# A nanobody against a Methylobacterium PIN domain

The starting design was a 116-residue nanobody modelled against a PIN domain-containing protein from Methylobacterium. The structures and binding effects described here, however plausible, were predicted and never measured.

Target sequence: MIGLDTNVLLRWLVDETVWPVDNPEQVADATRILSDPNERFFVNTVVLAEVVWVLNKPLQQRKSVLVDLLRRLIEASNVEIERRDAAADAIARFAAGGGGFSDHLIGAINRHGGCDTTLTFDRKAVQAADFTRLGPTS

Starting nanobody: EVQLVESGGGQVETGGSLRLSCQASGSVSSIIVVAWFRQRPGKEREFVATIEWGGGSTTYGSSVKGRFTISRDNAKSTVYLQMNSLKPEDTAVYYCYAWGRTSDSWGQGTQVTVSS

Predicted complex (target, then binder):
Amino acid sequence: MIGLDTNVLLRWLVDETVWPVDNPEQVADATRILSDPNERFFVNTVVLAEVVWVLNKPLQQRKSVLVDLLRRLIEASNVEIERRDAAADAIARFAAGGGGFSDHLIGAINRHGGCDTTLTFDRKAVQAADFTRLGPTS
Amino acid sequence: EVQLVESGGGQVETGGSLRLSCQASGSVSSIIVVAWFRQRPGKEREFVATIEWGGGSTTYGSSVKGRFTISRDNAKSTVYLQMNSLKPEDTAVYYCYAWGRTSDSWGQGTQVTVSS
């Protein structure tokens, strides 16, 4: 089983009609490697968060595009996702609205890990992941 | 596409119980996660509970953990939210949400009112 880095996933998941690719050879290489029927690939939670951040911030992709890519990733039969139940929870809540994917992923990993809540100073994070905001009356 | 219909809402006194149902139809086999959300008066929509359709893994929002239980009956394509020890702050419109392989869907919502 082979681990995948963010830049390989971005080339494999790319849709050239949605965002530009400056290196089509890397897209072809990623497609060839991930098409091997005798190999399985692993994506950890750090890479999940980074893929979404890169598509959202520097590449300026809309949430609907991010959710569609996450669907493709979670449904890929040759890809194992770290804590897949937490990841599916996070993606569903991200798609439903409110907040960024990283906050949903943090909240979901913590909940699936047995945490009652996640503490934060960030008011926006309370929306996203059912965090508890630290303050005088939280 | 998946269609969702919530039921079981109503009025109940503090400390009471209600059971909400969310019946799914259409492309039900595409469902990966079902969630309950609620929108309290003057507040933004907030997370209540999730259940993974296949494996049955569940999570809860901090304000409802220990009082609410999410469950599923896959034979009936239905998800339940058992709400116990209800409080006035649980008064909200409760929405069922399904996220799946091809799309996501919202129900129309069901009103829950908890009187003091």
């Amino acid at each position: 089983m082979i681990g995948l880095d963010t830049n390989v996933l971005l080339r494999w998941l790319v849709d050239e009609t949605v965002w530009p690719v400056d290196n089509p050879e890397q897209v072809a290489d990623a497609t060839r490697i991930l098409s091997d029927p005798n190999e399985r690939f692993f994506v950890n939670t750090v890479v999940l968060a980074e893929v979404v951040w890169v598509l959202n911030k520097p590449l300026q992709q809309r949430k609907s595009v991010l959710v569609d890519l996450l669907r493709r990733l979670i449904e890929a039969s040759n890809v194992e996702i770290e804590r897949r139940d937490a990841a599916a929870d996070a993606i569903a809540r991200f798609a439903a609205g409110g907040g960024g994917f990283s906050d949903h992923l943090i909240g979901a990993i913590n909940r699936h890990g047995g945490c009652d809540t996640t503490l934060t100073f960030d008011r926006k994070a309370v929306q996203a992941a059912d965090f508890t905001r630290l303050g005088p009356t939280s | 596409e998946v269609q969702l219909v919530e039921s079981g809402g109503g009025q109940v006194e503090t400390g009471g119980s209600l059971r909400l149902s969310c019946q799914a139809s259409g492309s039900v086999s595409s469902i990966i996660v079902v969630a309950w959300f609620r929108q309290r008066p003057g507040k933004e929509r907030e997370f209540v509970a999730t259940i993974e359709w296949g494996g049955g893994s569940t999570t809860y929002g901090s304000s409802v953990k220990g009082r609410f239980t999410i469950s599923r009956d896959n034979a009936k394509s239905t998800v339940y939210l058992q709400m116990n020890s209800l409080k006035p702050e649980d008064t909200a419109v409760y929405y069922c949400y399904a996220w799946g392989r091809t799309s996501d869907s919202w129900g129309q919502g069901t009103q829950v009112t908890v009187s003091s």

Residues are numbered sequentially along each chain, without an antibody numbering scheme.

The nanobody lay across a largely helical surface. Its Val33, Phe37, Tyr97, Trp99 and Trp106 covered a nonpolar stretch formed by the target's Ile74, Ala88, Ile91, Ala92 and Ala96. Charged target residues bordered this patch: Arg71 and Glu75 faced CDR3, while Arg84, Asp85 and Asp89 faced CDR2. The framework added a hydrogen bond from Ser62 to target Asp130 and a salt bridge from Lys65 to target Asp116.

Each step made one or more replacements in the parent, the best nanobody up to that point, and was compared with it.

## 1. Val33Leu/Thr59Ala/Thr102Leu

Predicted affinity decreased with Val33Leu/Thr59Ala/Thr102Leu, and the variant could not be placed reliably on the target. In the parent, Val33 of CDR1 rested against target Ala88 and Ala92, while Thr102 of CDR3 only grazed target Arg71. Thr59 of CDR2 hydrogen-bonded to target Asp89 and lay against Arg111 and His112. Alanine cannot make that side-chain bond, and leucine may have crowded position 33, but the effects were not separated.

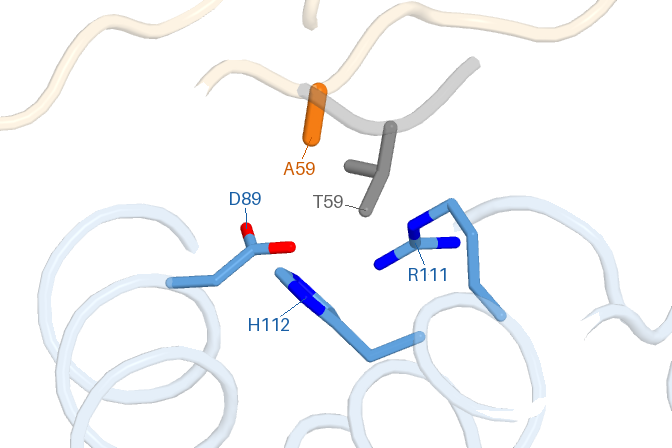
Thr59Ala near target Asp89, Arg111 and His112, with the old side chain in gray, the new one in orange and target residues in blue. In every panel, a dashed line is a polar contact in that particular model; the text follows the consensus of the predictions, so the two can differ.

## 2. Thr59Pro/Tyr97Glu/Asp104Val

Thr59Pro/Tyr97Glu/Asp104Val lowered predicted affinity and left the binding mode uncertain. Proline removed the hydroxyl that had bonded to target Asp89 and could have strained the binder's backbone. In CDR3, glutamate put a charge where Tyr97 had covered target Ala96, while Asp104 had merely brushed target Arg71 and Ala95. Any of these replacements could have contributed.

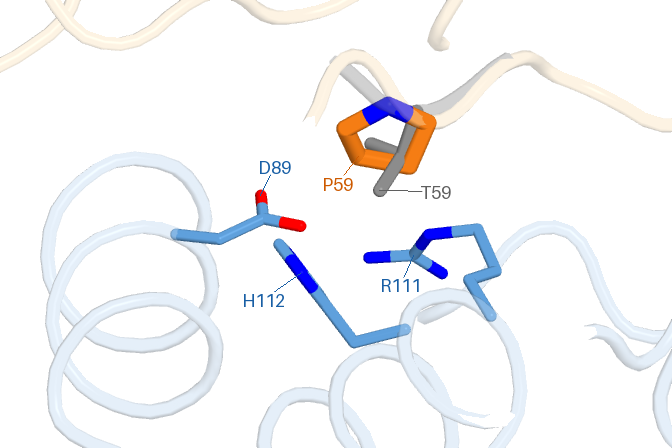
Thr59Pro, laid onto the parent's pose, with target Asp89, Arg111 and His112.

## 3. Thr50Val

Thr50Val in CDR2 decreased predicted affinity, and no dependable complex emerged. Thr50 had lain against target Asp89 and Arg93. Valine has nearly the shape of threonine but carries a methyl in place of the hydroxyl, so the result suggested that polarity mattered beside these charged residues.

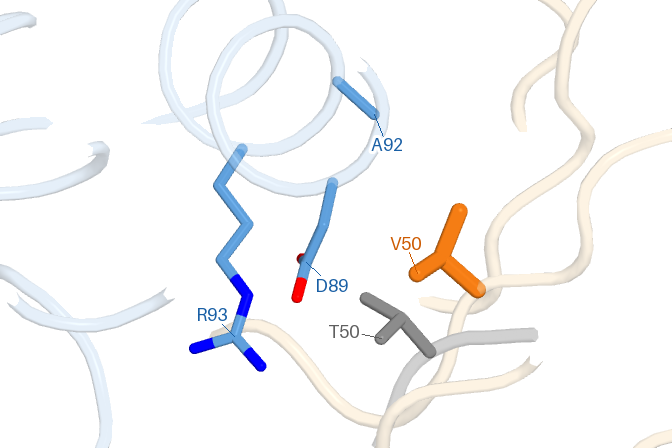
Thr50Val beside target Asp89, Ala92 and Arg93.

## 4. Arg101Lys

With Arg101Lys in CDR3, predicted affinity increased. Arginine had rested against target Glu75 and formed a salt bridge with it. Lysine kept the positive charge and the contact, although the bridge was absent from this model. The contacts therefore did not explain the gain. This variant became the parent.

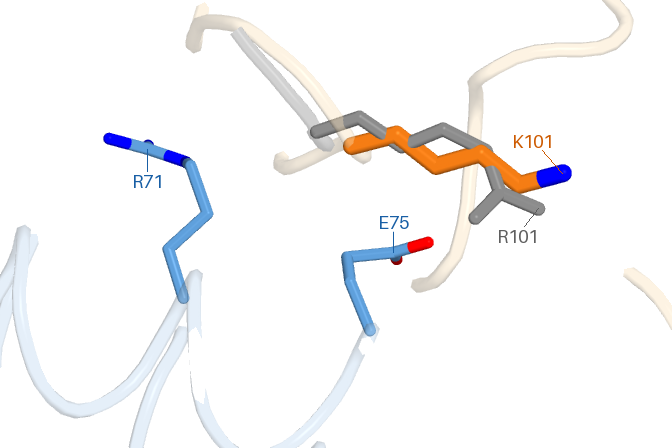
Arg101Lys with target Arg71 and Glu75.

## 5. Tyr97Phe

Tyr97Phe brought a large decrease in predicted affinity, with no trustworthy pose. The tyrosine had lain over target Ala96, a contact that phenylalanine would seem equally able to make. Only a hydroxyl was removed, and it had no identified hydrogen bond to the target, so the cause remained unclear.

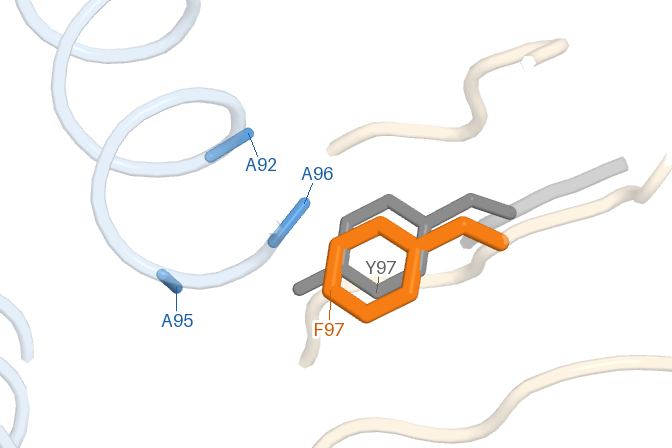
Tyr97Phe facing target Ala92, Ala95 and Ala96.

## 6. Thr59His/Ser103Arg/Asp104Asn

Predicted affinity fell sharply with Thr59His/Ser103Arg/Asp104Asn, and the nanobody's placement became uncertain. Histidine put a bulky ring where threonine had bonded to target Asp89. The two CDR3 replacements made the loop more positive near target Arg71, which Ser103 and Asp104 had lightly touched. Crowding and charge repulsion were both plausible, though neither was tested alone.

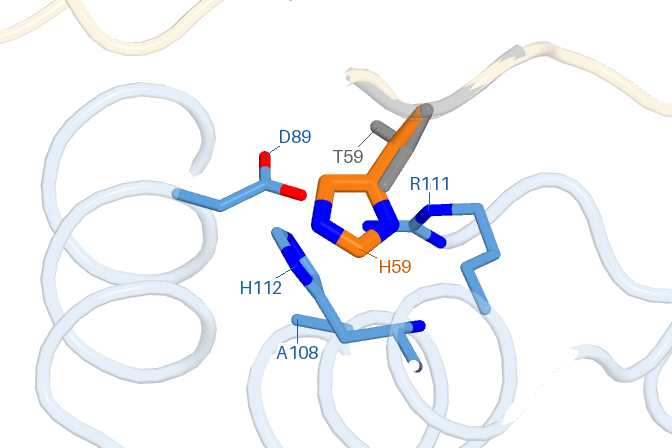
Thr59His, superimposed on the parent's pose, with target Asp89, Ala108, Arg111 and His112.

## 7. Thr50Leu

Thr50Leu reduced predicted affinity and gave no settled binding mode. Like valine, leucine offered only hydrocarbon to target Asp89 and Arg93, and it was also larger. The two results together pointed to a need for a small polar side chain.

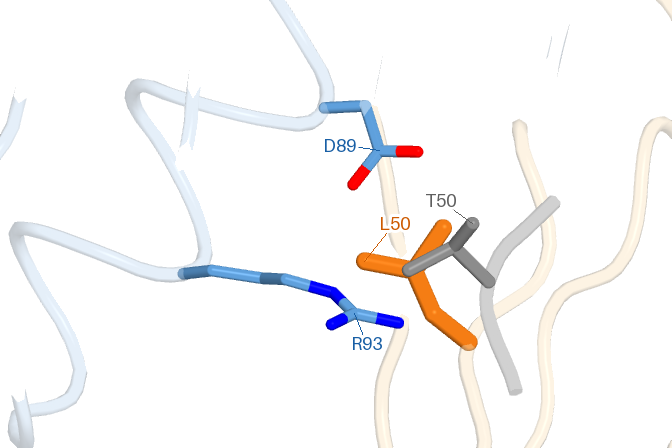
Thr50Leu next to target Asp89 and Arg93.

## 8. Trp99Glu

Trp99Glu in CDR3 caused a steep decrease in predicted affinity, and the complex could not be modelled reliably. The tryptophan had spanned target Arg71, Ile74, Ile91 and Ala92. Glutamate might in principle pair with the arginine, but placing a carboxylate against the nonpolar residues probably cost more than such pairing could repay.

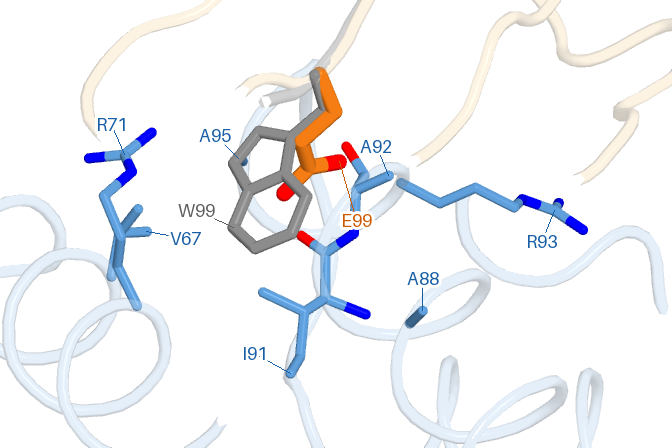
Trp99Glu, laid onto the parent's pose, among target Val67, Arg71, Ala88, Ile91, Ala92, Arg93 and Ala95.

## 9. Trp99Gln

Predicted affinity also dropped greatly with Trp99Gln, again without a reliable pose. Glutamine resembles glutamate but is neutral, so charge alone could not account for both losses. A polar end group seemed a poor substitute for tryptophan's ring against target Ile91 and Ala92.

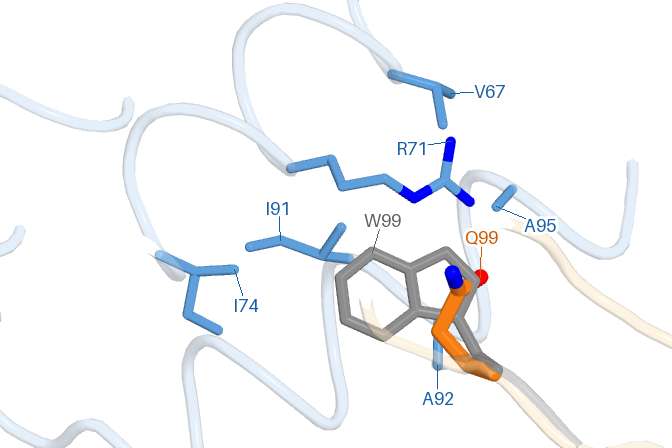
Trp99Gln, overlaid on the parent's pose, with target Val67, Arg71, Ile74, Ile91, Ala92 and Ala95.

## 10. Gly100Tyr

Gly100Tyr in CDR3 markedly decreased predicted affinity and left the pose undetermined. Gly100 had made a backbone hydrogen bond to target Arg71. Glycine can adopt backbone angles that are costly for other residues, so tyrosine may have disturbed the shape of the loop.

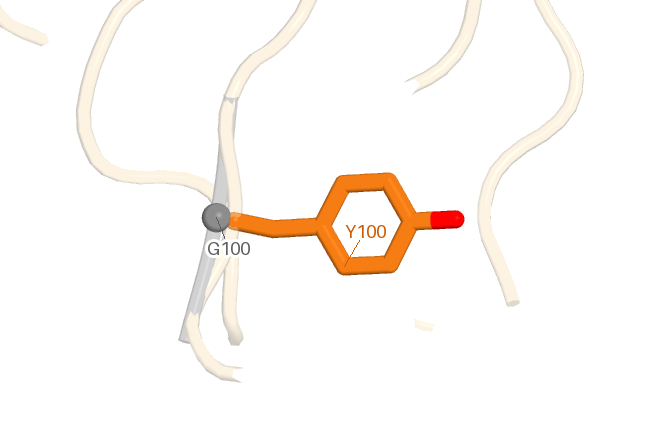
Gly100Tyr, laid onto the parent's pose, with no target residue close enough to be drawn.

## 11. Tyr97Phe/Trp99Leu/Ser103Glu

Tyr97Phe/Trp99Leu/Ser103Glu produced a large increase in predicted affinity. Leu99 kept the contacts with target Ile91 and Ala92 but gave up those with Arg71 and Ile74. Phe97 now covered target Ala92 and Ala95 as well as Ala96, and Glu103 made a backbone hydrogen bond to target Arg71. Elsewhere, binder Ile32 came to rest against target Glu75, and Thr50 lost contact with target Arg93.

Since Tyr97Phe alone had been strongly unfavorable, its effect apparently depended on its neighbors. The smaller, still nonpolar leucine may have let the ring settle onto the alanines, although no single replacement could be credited. All three were carried into the new parent.

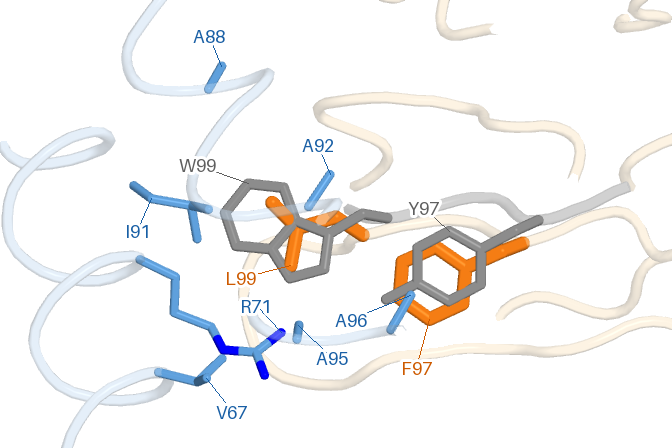
Trp99Leu and Tyr97Phe with target Val67, Arg71, Ala88, Ile91, Ala92, Ala95 and Ala96.

## 12. Glu52Met/Phe97Tyr/Lys101Arg

Predicted affinity was essentially unchanged by Glu52Met/Phe97Tyr/Lys101Arg. In CDR2, methionine traded the salt bridge with target Arg84 for contacts with Asp85 and Asp89. Tyr97 kept target Ala92 and Ala96 but lost Ala95, and Arg101 formed a salt bridge with target Glu75, as Lys101 did in this parent. Binder Thr50 gained contact with Asp89, while Glu103 lost its bond to Arg71. The effects may have been small or may have cancelled, and the parent was retained.

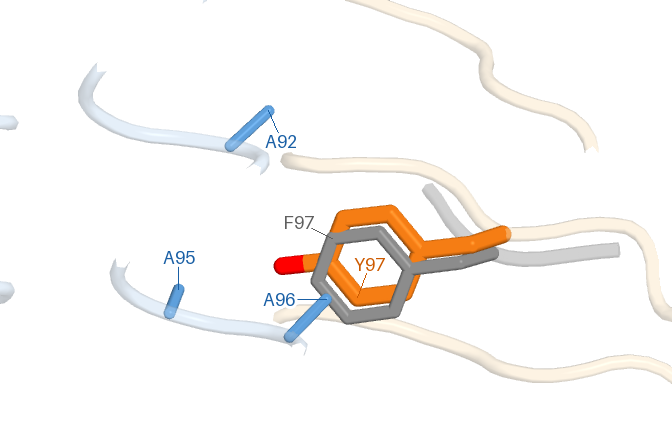
Phe97Tyr against target Ala92, Ala95 and Ala96.

## 13. Glu52Asn

Glu52Asn increased predicted affinity. The salt bridge with target Arg84 disappeared, and the shorter asparagine lay against target Asp85 and hydrogen-bonded to its backbone. Binder Thr50 gained contact with target Asp89, and Ser57 lost its hydrogen bond to target His112. A neutral amide probably suited the neighborhood of two aspartates better than another carboxylate had. The replacement was carried forward.

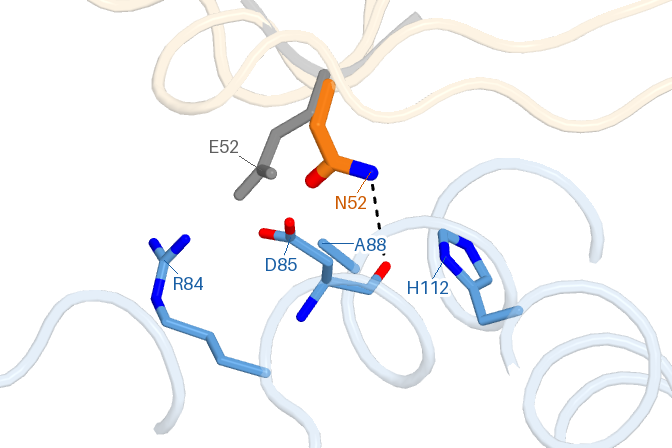
Glu52Asn with target Arg84, Asp85, Ala88 and His112.

## 14. Thr50Tyr

A large decrease in predicted affinity followed Thr50Tyr, and no credible pose was found. In this parent, Thr50 both touched and hydrogen-bonded to target Asp89. Tyrosine also has a hydroxyl, but holds it at the far end of a large ring, probably too far out to preserve that bond.

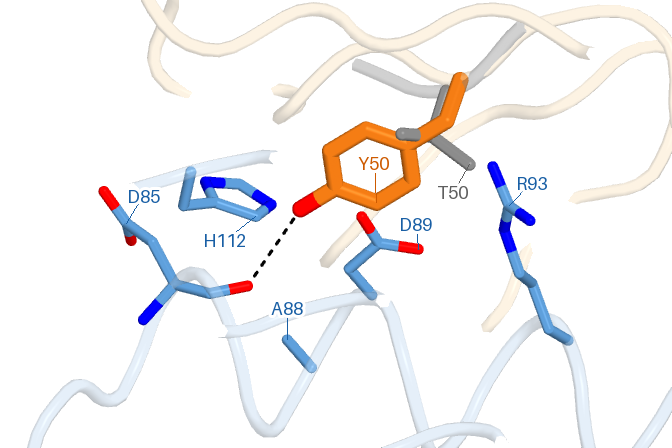
Thr50Tyr among target Asp85, Ala88, Asp89, Arg93 and His112.

## 15. Thr50His/Ser57His/Thr102Gln

Thr50His/Ser57His/Thr102Gln lowered predicted affinity substantially. His50 still touched target Asp89 but made no hydrogen bond to it. His57 in CDR2 kept the serine's bond to target Asp85 and lay against that residue, while Gln102 gained a backbone hydrogen bond to target Arg71. Binder Asn52 also gained a bond to Asp85.

However, binder Ile32 lost contact with target Ile74, and Ser62 lost a hydrogen bond to target Asp130. The larger side chains may have shifted the nanobody enough to outweigh the new interactions, although their separate roles were unknown.

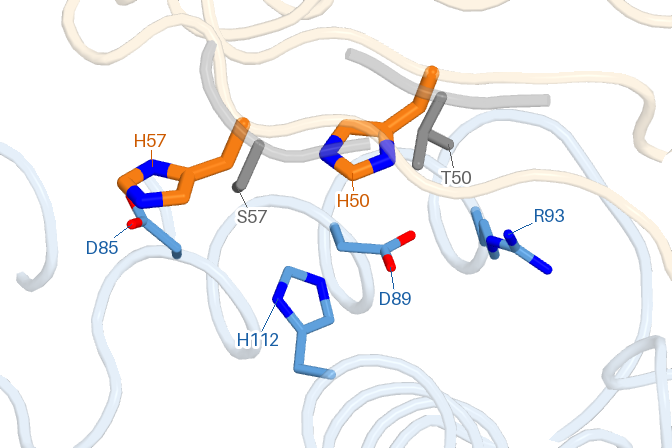
Ser57His and Thr50His with target Asp85, Asp89, Arg93 and His112.

## 16. Asp104Gly

Predicted affinity decreased with Asp104Gly. Aspartate had only skimmed target Arg71 and Ala95, and glycine kept just the faint contact with Arg71. Such marginal contacts explained little. The loss of negative charge near the arginine, or greater flexibility in CDR3, may have been responsible.

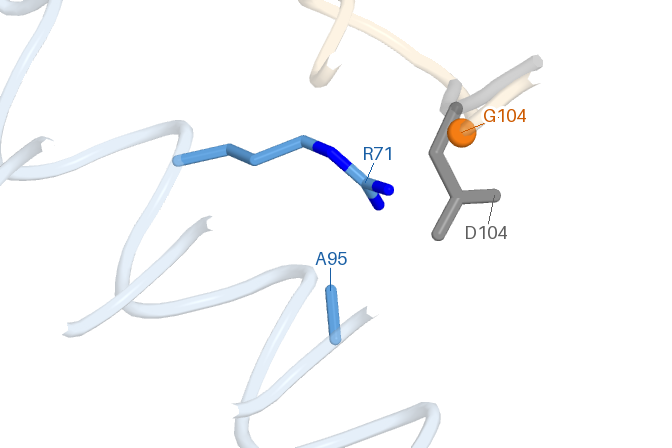
Asp104Gly near target Arg71 and Ala95.

## The resulting design

The best design came from step 13 and differed from the start by Glu52Asn/Tyr97Phe/Trp99Leu/Arg101Lys/Ser103Glu. Its predicted affinity was far higher, and its modelled interface was well defined.

Final nanobody: EVQLVESGGGQVETGGSLRLSCQASGSVSSIIVVAWFRQRPGKEREFVATINWGGGSTTYGSSVKGRFTISRDNAKSTVYLQMNSLKPEDTAVYYCFALGKTEDSWGQGTQVTVSS

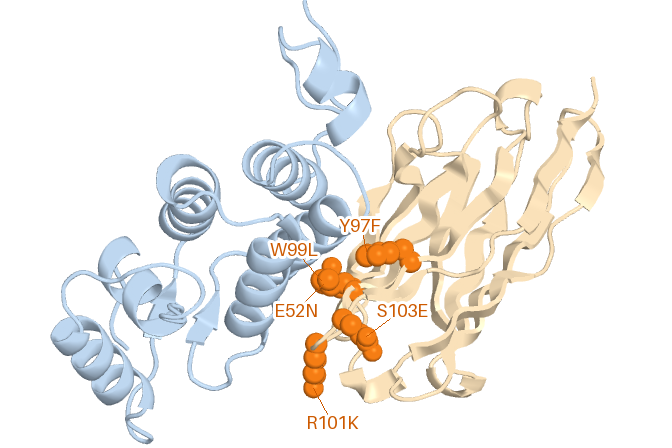
The final complex, with the target in pale blue, the nanobody in pale orange and the side chains that differ from the start as orange spheres.

## What the target asks of a binder

The predictions favored nonpolar cover for the target's Ala88, Ile91, Ala92, Ala95 and Ala96, supplied by binder Val33, Phe37, Phe97, Leu99 and Trp106. Phe97 was favorable in combination with Leu99 and Glu103, but not alone beside Trp99. Polar side chains at position 99 fared badly.

Around target Asp85 and Asp89, the models preferred small, neutral hydrogen-bonding residues: binder Thr50, Asn52, Ser57 and Thr59. Nonpolar or bulky residues at position 50 were best avoided. Every variant that altered Thr59 also lost predicted affinity, though each carried other replacements.

At the edges, the favored design paired binder Lys101 with target Glu75, Lys65 with target Asp116 and Ser62 with target Asp130, while Ile32 covered target Ile74. Near target Arg71, the predictions favored keeping Gly100 and an acidic stretch of CDR3 formed by Glu103 and Asp104, and avoiding a large ring at position 100.